Designing a nanobody against a Helicobacter nucleotidyltransferase family protein

The target is a nucleotidyltransferase family protein from Helicobacter, or possibly one domain of it. The binding site is mostly helical, with a stretch of hydrophobic side chains beside an aspartate and a lysine.

Target sequence: MRSELYLAYQKTTKGREMTTEQNNILSYLAVLKPELEKVGVTKLGLFGSYAKGNTHHNSDIDIVYEIDFDRFKNTIGGGFKYLVFFDKLQQQIQQQFNTDVDLCDASSMPLDKKETLLQGAIYV

Starting nanobody: QVQLQESGGGLVQPGGSLRLSCAASGFTISNYIMGWVRQAPGEGREWVSAIFRNPKMTYYADSVKGRFTIARDNVKNTLYLLMDSLKSDDTAVYYCARLDTTDNLFEPETTYWGQGTQVTVSS

Predicted structure:
């Protein structure tokens, strides 16, 4: 669900034009977000070099998420099912963009660590 | 043509050790999520361990952590489960399993099973 309003919002909010690659990734995450929310994903975003716009040829797409674990456990499951779900999500995004993807679960990350590691993150 | 053949089960005393083997044919095990599922009498099936396509990514059920080790030999196309410090609660049929994921994030996975090997922990 990519809309002209979403793209226009991104351009005006940042005060500068984002790359086509950044817009494509964020638009895809925005399509995923409502379905992921149903299973307890509370935040979904792009961080690292892709969020900062300074990628290199072999840069990984770094994606951060947070989950309400009780809700996730009650819908998808914990333990093995959690690992399988996020392995599938990683594979799906890698196939969409033909680029390696790293998923980061920040649900239990201390605030000071979020501020340093996730600086510049763009959430959908 | 896809076959999973388990071996290495048996009767052991509590505290004992076993190594389960799963010889796979018709596919390359390193291309799949592979693991071990057990079923005790009257119980449902439980994933006890898995090794993902990235072999550094592994899963262990809480009940077996620190006692069981999953390993993969890509040359022999064989999956192993090293079981130490066995307890009576570990008594079950153990199945080698291949997990087939789909393109749909929310569709259930399908699982291809072997025929199983019995592990009995009894004094």
């Amino acid at each position: 669900m990519r809309s002209e309003l979403y793209l226009a919002y991104q351009k005006t909010t940042k005060g500068r034009e984002m790359t086509t690659e950044q817009n494509n990734i964020l638009s895809y995450l925005a399509v995923l977000k409502p379905e992921l929310e149903k299973v307890g994903v509370t935040k979904l975003g792009l961080f690292g070099s892709y969020a900062k716009g300074n990628t290199h040829h072999n840069s990984d797409i770094d994606i951060v998420y947070e989950i309400d674990f009780d809700r996730f456990k009650n819908t998808i499951g914990g333990g093995f099912k959690y690992l399988v779900f996020f392995d599938k999500l990683q594979q799906q995004i890698q196939q969409q963009f033909n680029t390696d993807v790293d998923l980061c679960d920040a649900s239990s990350m201390p605030l000071d660590k979020k501020e340093t590691l996730l600086q510049g993150a763009i959430y959908v | 043509q896809v076959q999973l053949q388990e071996s290495g089960g048996g009767l052991v005393q509590p505290g004992g050790s076993l190594r389960l083997s799963c010889a796979a044919s018709g596919f390359t095990i390193s291309n799949y999520i592979m693991g071990w599922v057990r079923q005790a009498p009257g119980e449902g099936r439980e994933w006890v361990s898995a090794i993902f396509r990235n072999p550094k990514m592994t899963y262990y059920a809480d009940s077996v952590k620190g006692r069981f080790t999953i390993a993969r030999d890509n040359v022999k196309n064989t999956l192993y489960l090293l079981m130490d410090s066995l307890k009576s609660d570990d008594t079950a049929v153990y199945y080698c399993a291949r997990l087939d994921t789909t393109d749909n994030l929310f569709e259930p996975e399908t699982t291809y099973w072997g025929q199983g090997t019995q592990v009995t922990v009894s004094s």

All structures and outcomes here are predicted by a model, and none has been checked in the laboratory. Residues are numbered sequentially along each chain, without an antibody numbering scheme.

In the starting design, the binder's Ile33, Trp47, Ala50, Phe52, Tyr59 and Leu99 gather around target Phe80. Arg53, in the binding loop CDR2, forms a salt bridge with target Asp87. The CDR3 loop hydrogen bonds to target Lys88 and lays Leu105 and Phe106 against target Phe85. Each variant is built on the running best and compared with it.

What happens when CDR2 takes the substitution Met57 to Ser? It is predicted to be helpful, and this variant becomes the running best. Methionine rests against target Leu83, which the small serine hardly reaches. Meanwhile, binder Ile33 meets target Val84, and Arg53 settles against target Asp87 with an added backbone hydrogen bond. Removing bulk may let these neighbours sit closer.

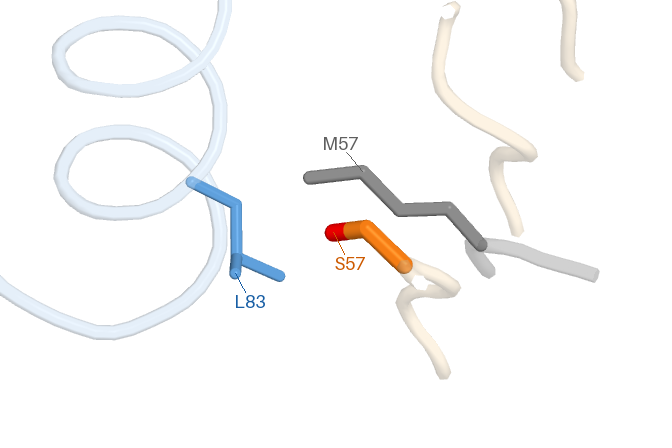
Met57 to Ser beside target Leu83, with the old side chain in gray, the new one in orange and target residues in blue. Each close-up shows one of several predicted models, with close polar atoms joined by dashes; some don't hold up in repeat predictions, and the text doesn't count them.

What about Glu107 to Phe in CDR3? This is expected to hurt, so Glu107 stays. Either residue makes a backbone hydrogen bond to target Lys88, and the ring finds no new partner. Over in CDR2, Arg53 loses its close fit and backbone hydrogen bond to target Asp87, which may be the real cost.

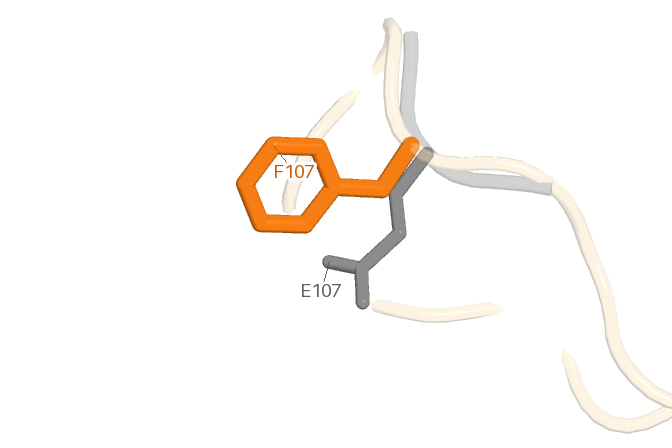
Glu107 to Phe, with no target residue near enough to draw.

How does the binder fare with Ser57 back to Met, plus Asn104 to Asp in CDR3? By the model, it is less likely to bind, and neither substitution is kept. Aspartate preserves the backbone hydrogen bond to target Lys88. Methionine returns to target Leu83, while Arg53's hold on target Asp87 loosens. This resembles the first substitution in reverse, though Asp104 may contribute.

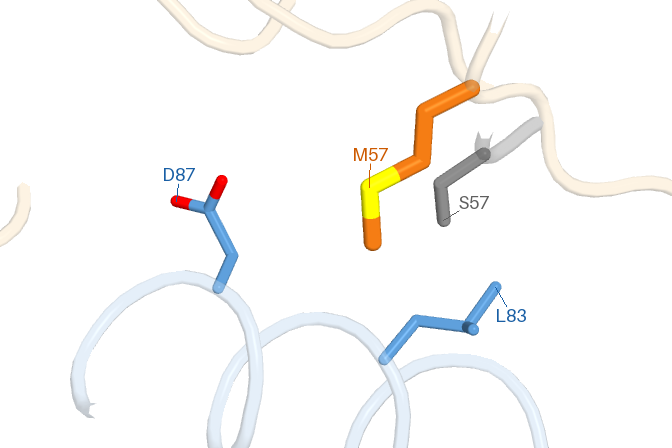
Ser57 to Met beside target Leu83 and Asp87.

What comes of Thr58 to Lys in CDR2 with Asp103 to Gly in CDR3? The pair is predicted to be harmful and is dropped. Both positions only graze the target, before and after. The effect looks indirect, since binder Ile33 leaves target Val84 and Arg53 again loses its backbone hydrogen bond to target Asp87.

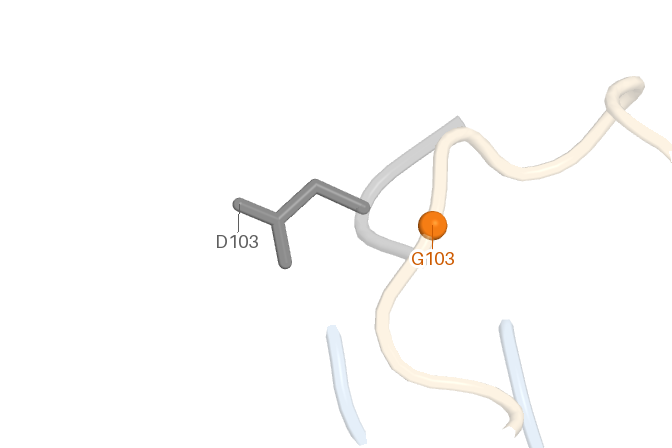
Asp103 to Gly, with no target residue within drawing range.

And Ala50 to Val in CDR2? The model makes this variant less likely to bind, so alanine remains. Alanine sits against target Phe80, whereas valine has no lasting contact. Binder Phe52 also comes off Phe80 and Arg53 loosens, despite a new salt bridge from Glu109 to target Lys81. A branched side chain may be too wide here.

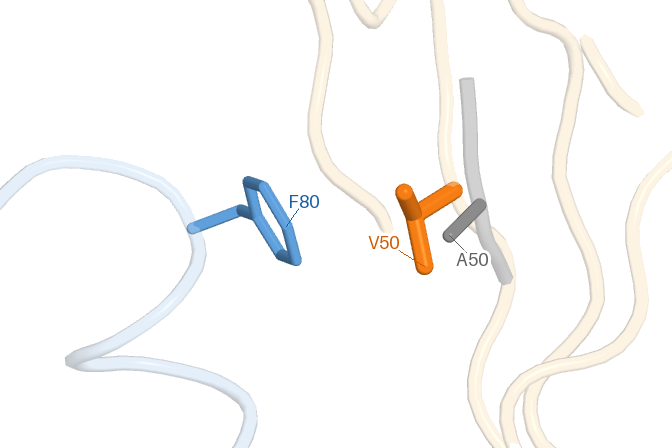
Ala50 to Val beside target Phe80.

What if Arg53 to Gln in CDR2 accompanies Leu105 to Tyr in CDR3? Together they are expected to hurt badly, and both are discarded. Tyrosine keeps leucine's partners and also reaches target Leu32, Leu36 and Gln92. Neutral glutamine, however, gives up all of arginine's contacts with target Asp87 and Gln91. The lost salt bridge is a plausible cause, although this variant cannot separate the substitutions.

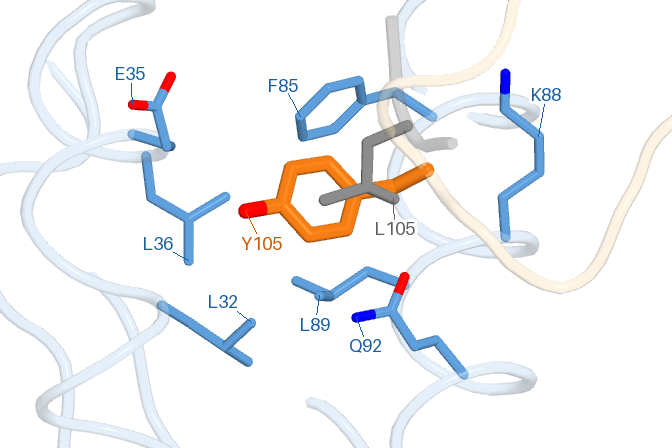
Leu105 to Tyr among target Leu32, Leu36, Phe85, Lys88, Leu89 and Gln92.

How do Phe52 to Ala in CDR2 and Glu109 to Ala in CDR3 turn out? The variant is more likely to bind, by the model, and becomes the running best, with Ser57 retained. Ala52 still touches target Leu83 and Asp87 but lacks the ring's contacts with Phe80 and Val84. Ala109 gives up target Val84 and the salt bridge to Lys88. Lost contacts do not explain a gain, though less bulk may allow easier seating.

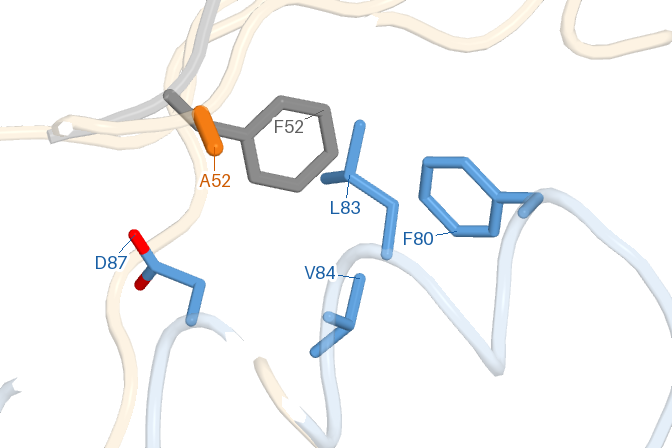
Phe52 to Ala beside target Phe80, Leu83, Val84 and Asp87.

What do Thr102 to Trp and Asn104 to Phe do in CDR3? They are predicted to be very harmful and are left behind. Tryptophan loses threonine's faint contact with target Lys88, while phenylalanine keeps the backbone hydrogen bond there. Binder Tyr59 slips off target Leu83, but these modest changes hardly account for so large a setback.

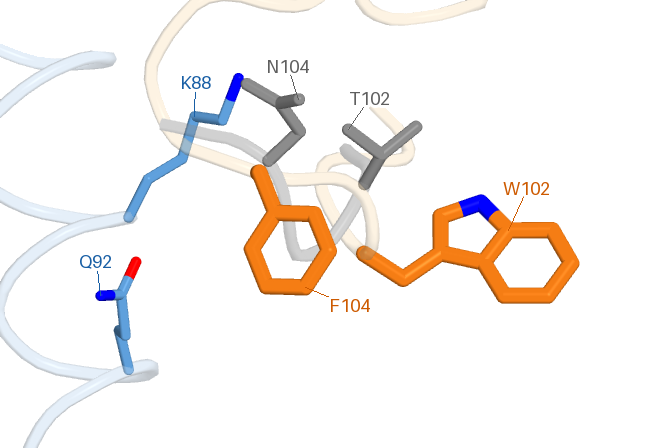
Thr102 to Trp and Asn104 to Phe near target Lys88 and Gln92.

What follows from Ile33 to Val in CDR1 with Arg53 to Tyr in CDR2? Binding becomes far less likely in the model, and the running best stands. Isoleucine lies against target Leu83, Val84 and Asp87, and arginine pairs with Asp87. The variant cannot be placed reliably on the target, perhaps because it sheds both hydrophobic surface and a matching charge.

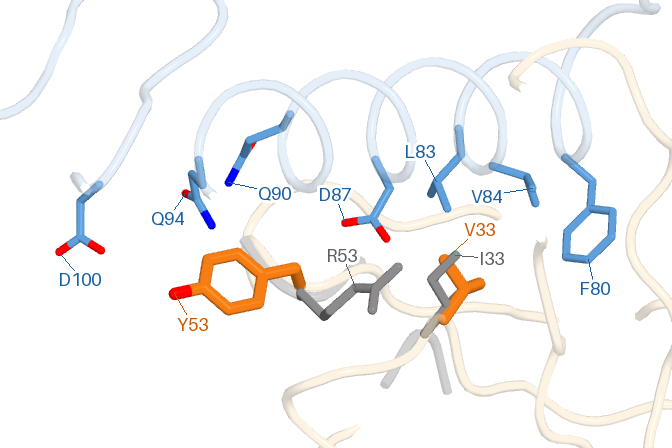
Ile33 to Val and Arg53 to Tyr, with target residues including Phe80, Leu83, Val84 and Asp87.

What if the binder's only substitution is Ala52 back to Phe? That is expected to hurt greatly, so Ala52 stays. The ring regains target Val84, but Arg53 loses its snug contact and backbone hydrogen bond with target Asp87. With Ala109 unchanged, this isolates the value of alanine at position 52, probably in leaving room for its neighbour.

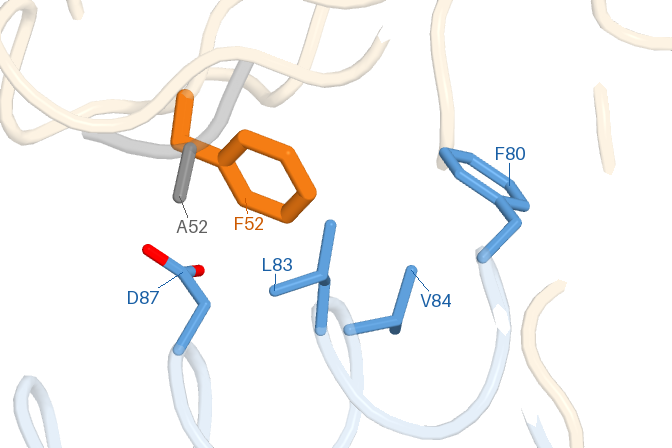
Ala52 to Phe beside target Phe80, Leu83, Val84 and Asp87.

How does CDR2 respond to Arg53 to Lys and Tyr59 to Pro? The prediction is that they are very harmful, and neither is adopted. The original residues cover target Asp87 and Gln91, and Gly79, Phe80 and Leu83, respectively, while the variant has no dependable modelled position. Lysine keeps the charge but lacks arginine's broad hydrogen-bonding group, and proline removes an aromatic ring and constrains the backbone. Either could be responsible.

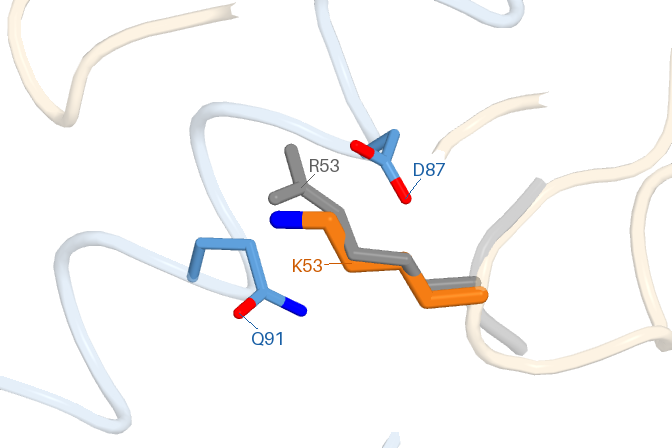
Arg53 to Lys near target Asp87 and Gln91, with the variant overlaid on the earlier design's pose.

What about Thr101 to Phe in CDR3? By the model, this variant is less likely to bind, and threonine is retained. The ring keeps the contact with target Lys88 and adds Val84, but binder Tyr59 parts from target Leu83. Extra bulk in one loop may disturb the fit of another.

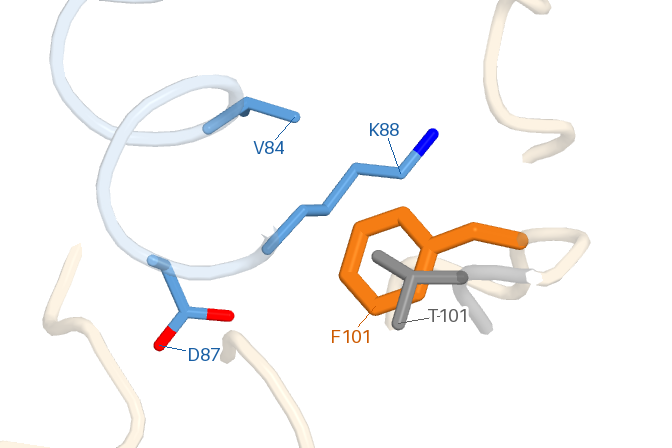
Thr101 to Phe beside target Val84, Asp87 and Lys88.

Where do Asn54 to His in CDR2 and Thr101 to Asp in CDR3 lead? They are expected to hurt and are set aside. Histidine, like asparagine, merely brushes target Asp87, Gln90 and Asp102. Binder Asp101 still meets target Lys88, but brings a negative charge close to target Asp87. Repulsion is a reasonable explanation, though it is not tested separately.

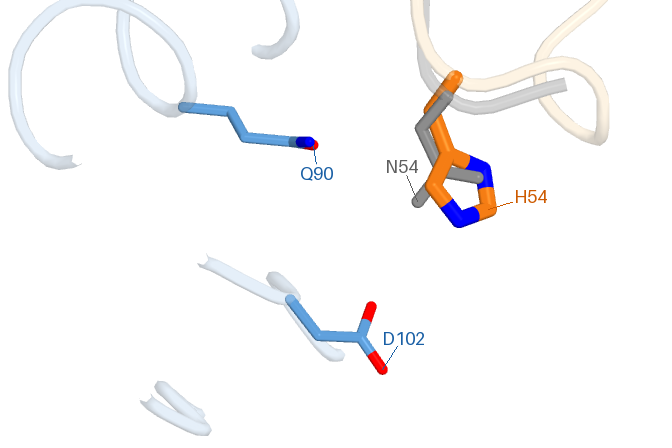
Asn54 to His near target Gln90 and Asp102.

What is the effect of Ala52 to Lys with Ser57 to Thr in CDR2? The modelled variant is far less likely to bind and is not kept. Alanine fits against target Leu83 and Asp87, with serine at the margin, but no trustworthy arrangement emerges for their replacements. Lysine could complement Asp87 in charge, yet it may be too long for this space.

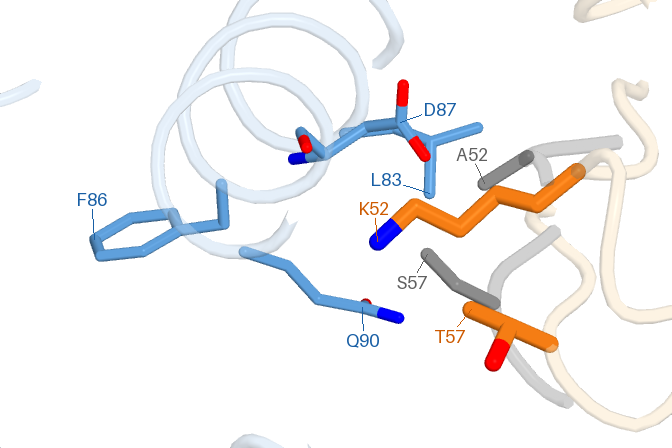
Ala52 to Lys and Ser57 to Thr near target Leu83, Phe86, Asp87 and Gln90.

What does Ser57 to Met do alone, now that the binder carries Ala52 and Ala109? It is predicted to be harmless but no real improvement, so serine stays. Where serine skims target Leu83, methionine now lies against Phe86 and Asp87, and binder Arg53 keeps its contacts. Methionine's earlier cost may therefore have depended on its surroundings, perhaps the bulky Phe52.

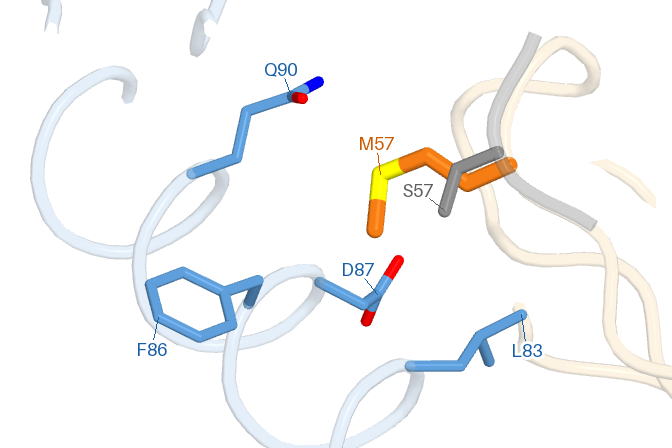
Ser57 to Met among target Leu83, Phe86, Asp87 and Gln90.

And Arg53 to Ser by itself in CDR2? This is expected to hurt severely, and arginine remains. Serine can hydrogen bond to target Asp87, but the salt bridge, the backbone hydrogen bond and the contact with target Gln91 disappear. A small polar group appears to be a poor replacement for arginine's charge and reach.

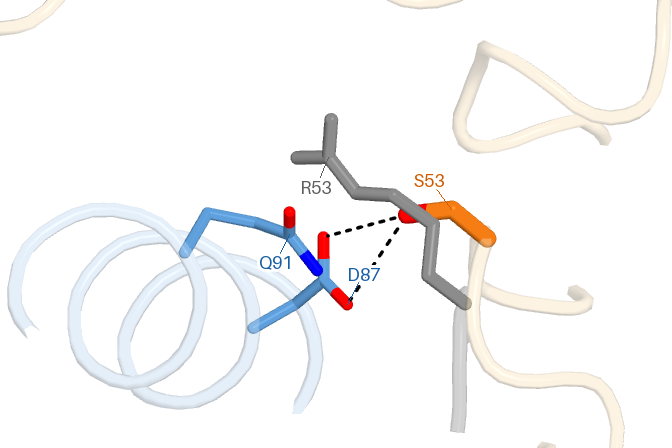
Arg53 to Ser beside target Asp87 and Gln91.

How does Leu105 to Tyr fare alone in CDR3? It is predicted to be harmful, so leucine is kept. Tyrosine retains target Phe85, Lys88 and Leu89 and adds Leu36 and Gln92, while binder Tyr59 loses target Leu83. As at position 101, a larger side chain may gain local contact at the expense of the overall fit.

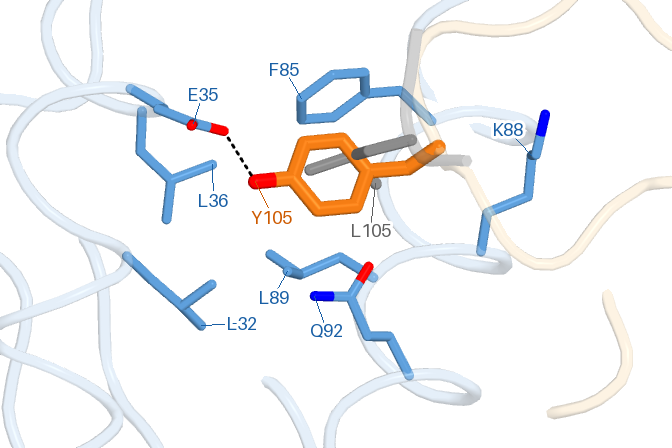
Leu105 to Tyr with target residues including Leu36, Phe85, Lys88, Leu89 and Gln92.

What happens with Ala52 to Arg and Tyr59 to Gly in CDR2? The model finds binding much less likely, and the running best is unchanged. No reliable placement is found, so the new contacts are unknown. Arginine may crowd alanine's spot by target Leu83 and Asp87, while glycine has no side chain to replace tyrosine over target Gly79, Phe80 and Leu83.

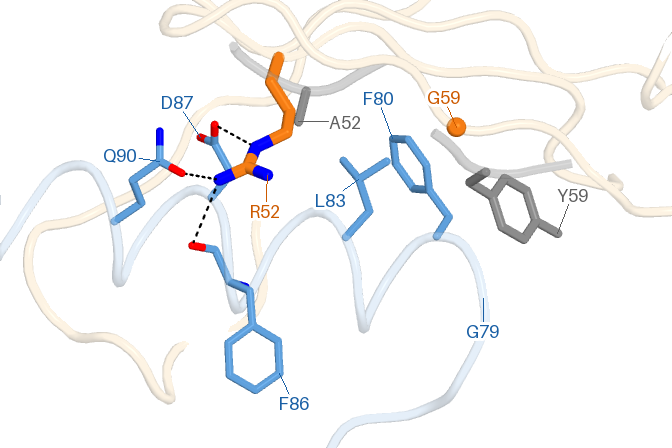
Ala52 to Arg and Tyr59 to Gly near target Gly79, Phe80, Leu83, Phe86, Asp87 and Gln90.

The best design overall carries Phe52 to Ala, Met57 to Ser and Glu109 to Ala. By the model, it is far more likely to bind than the starting nanobody, and its interface is predicted with confidence.

Final nanobody: QVQLQESGGGLVQPGGSLRLSCAASGFTISNYIMGWVRQAPGEGREWVSAIARNPKSTYYADSVKGRFTIARDNVKNTLYLLMDSLKSDDTAVYYCARLDTTDNLFEPATTYWGQGTQVTVSS

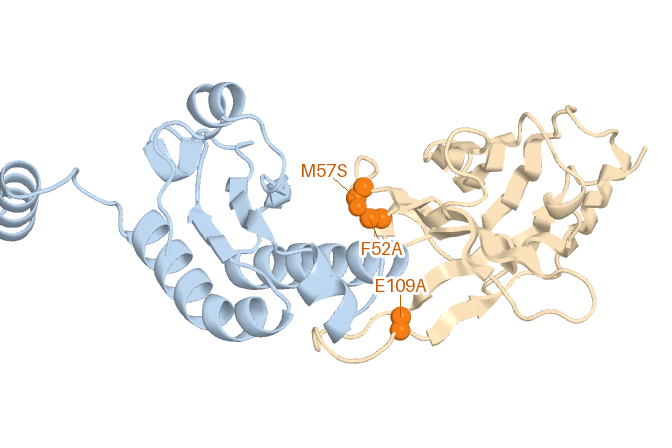
The whole final complex, with the target in pale blue, the binder in pale orange and the side chains that differ from the start as orange spheres.

For this target, the predictions favor arginine at binder position 53, paired with target Asp87, and a small residue such as alanine beside it at 52. Every variant that replaces Arg53 or enlarges Ala52 is expected to be much less likely to bind. Alanine is also preferred to valine at 50. Serine suits position 57, although methionine is tolerated once Ala52 and Ala109 are present.

The rest of the modelled interface is largely hydrophobic. Binder Ile33, Trp47, Ala50, Tyr59 and Leu99 cover the patch formed by target Phe80, Leu83 and Val84, while Leu105 and Phe106 cover the area around target Phe85. Target Lys88 rests against binder Thr101 and takes backbone hydrogen bonds with positions 104 and 107, so the salt bridge from 109 appears dispensable. The predictions argue against adding aromatic bulk to CDR3 and, more tentatively, against placing an acid near target Asp87 or removing the ring of binder Tyr59. Above all, they favor side chains that leave Arg53 room to sit closely against the target.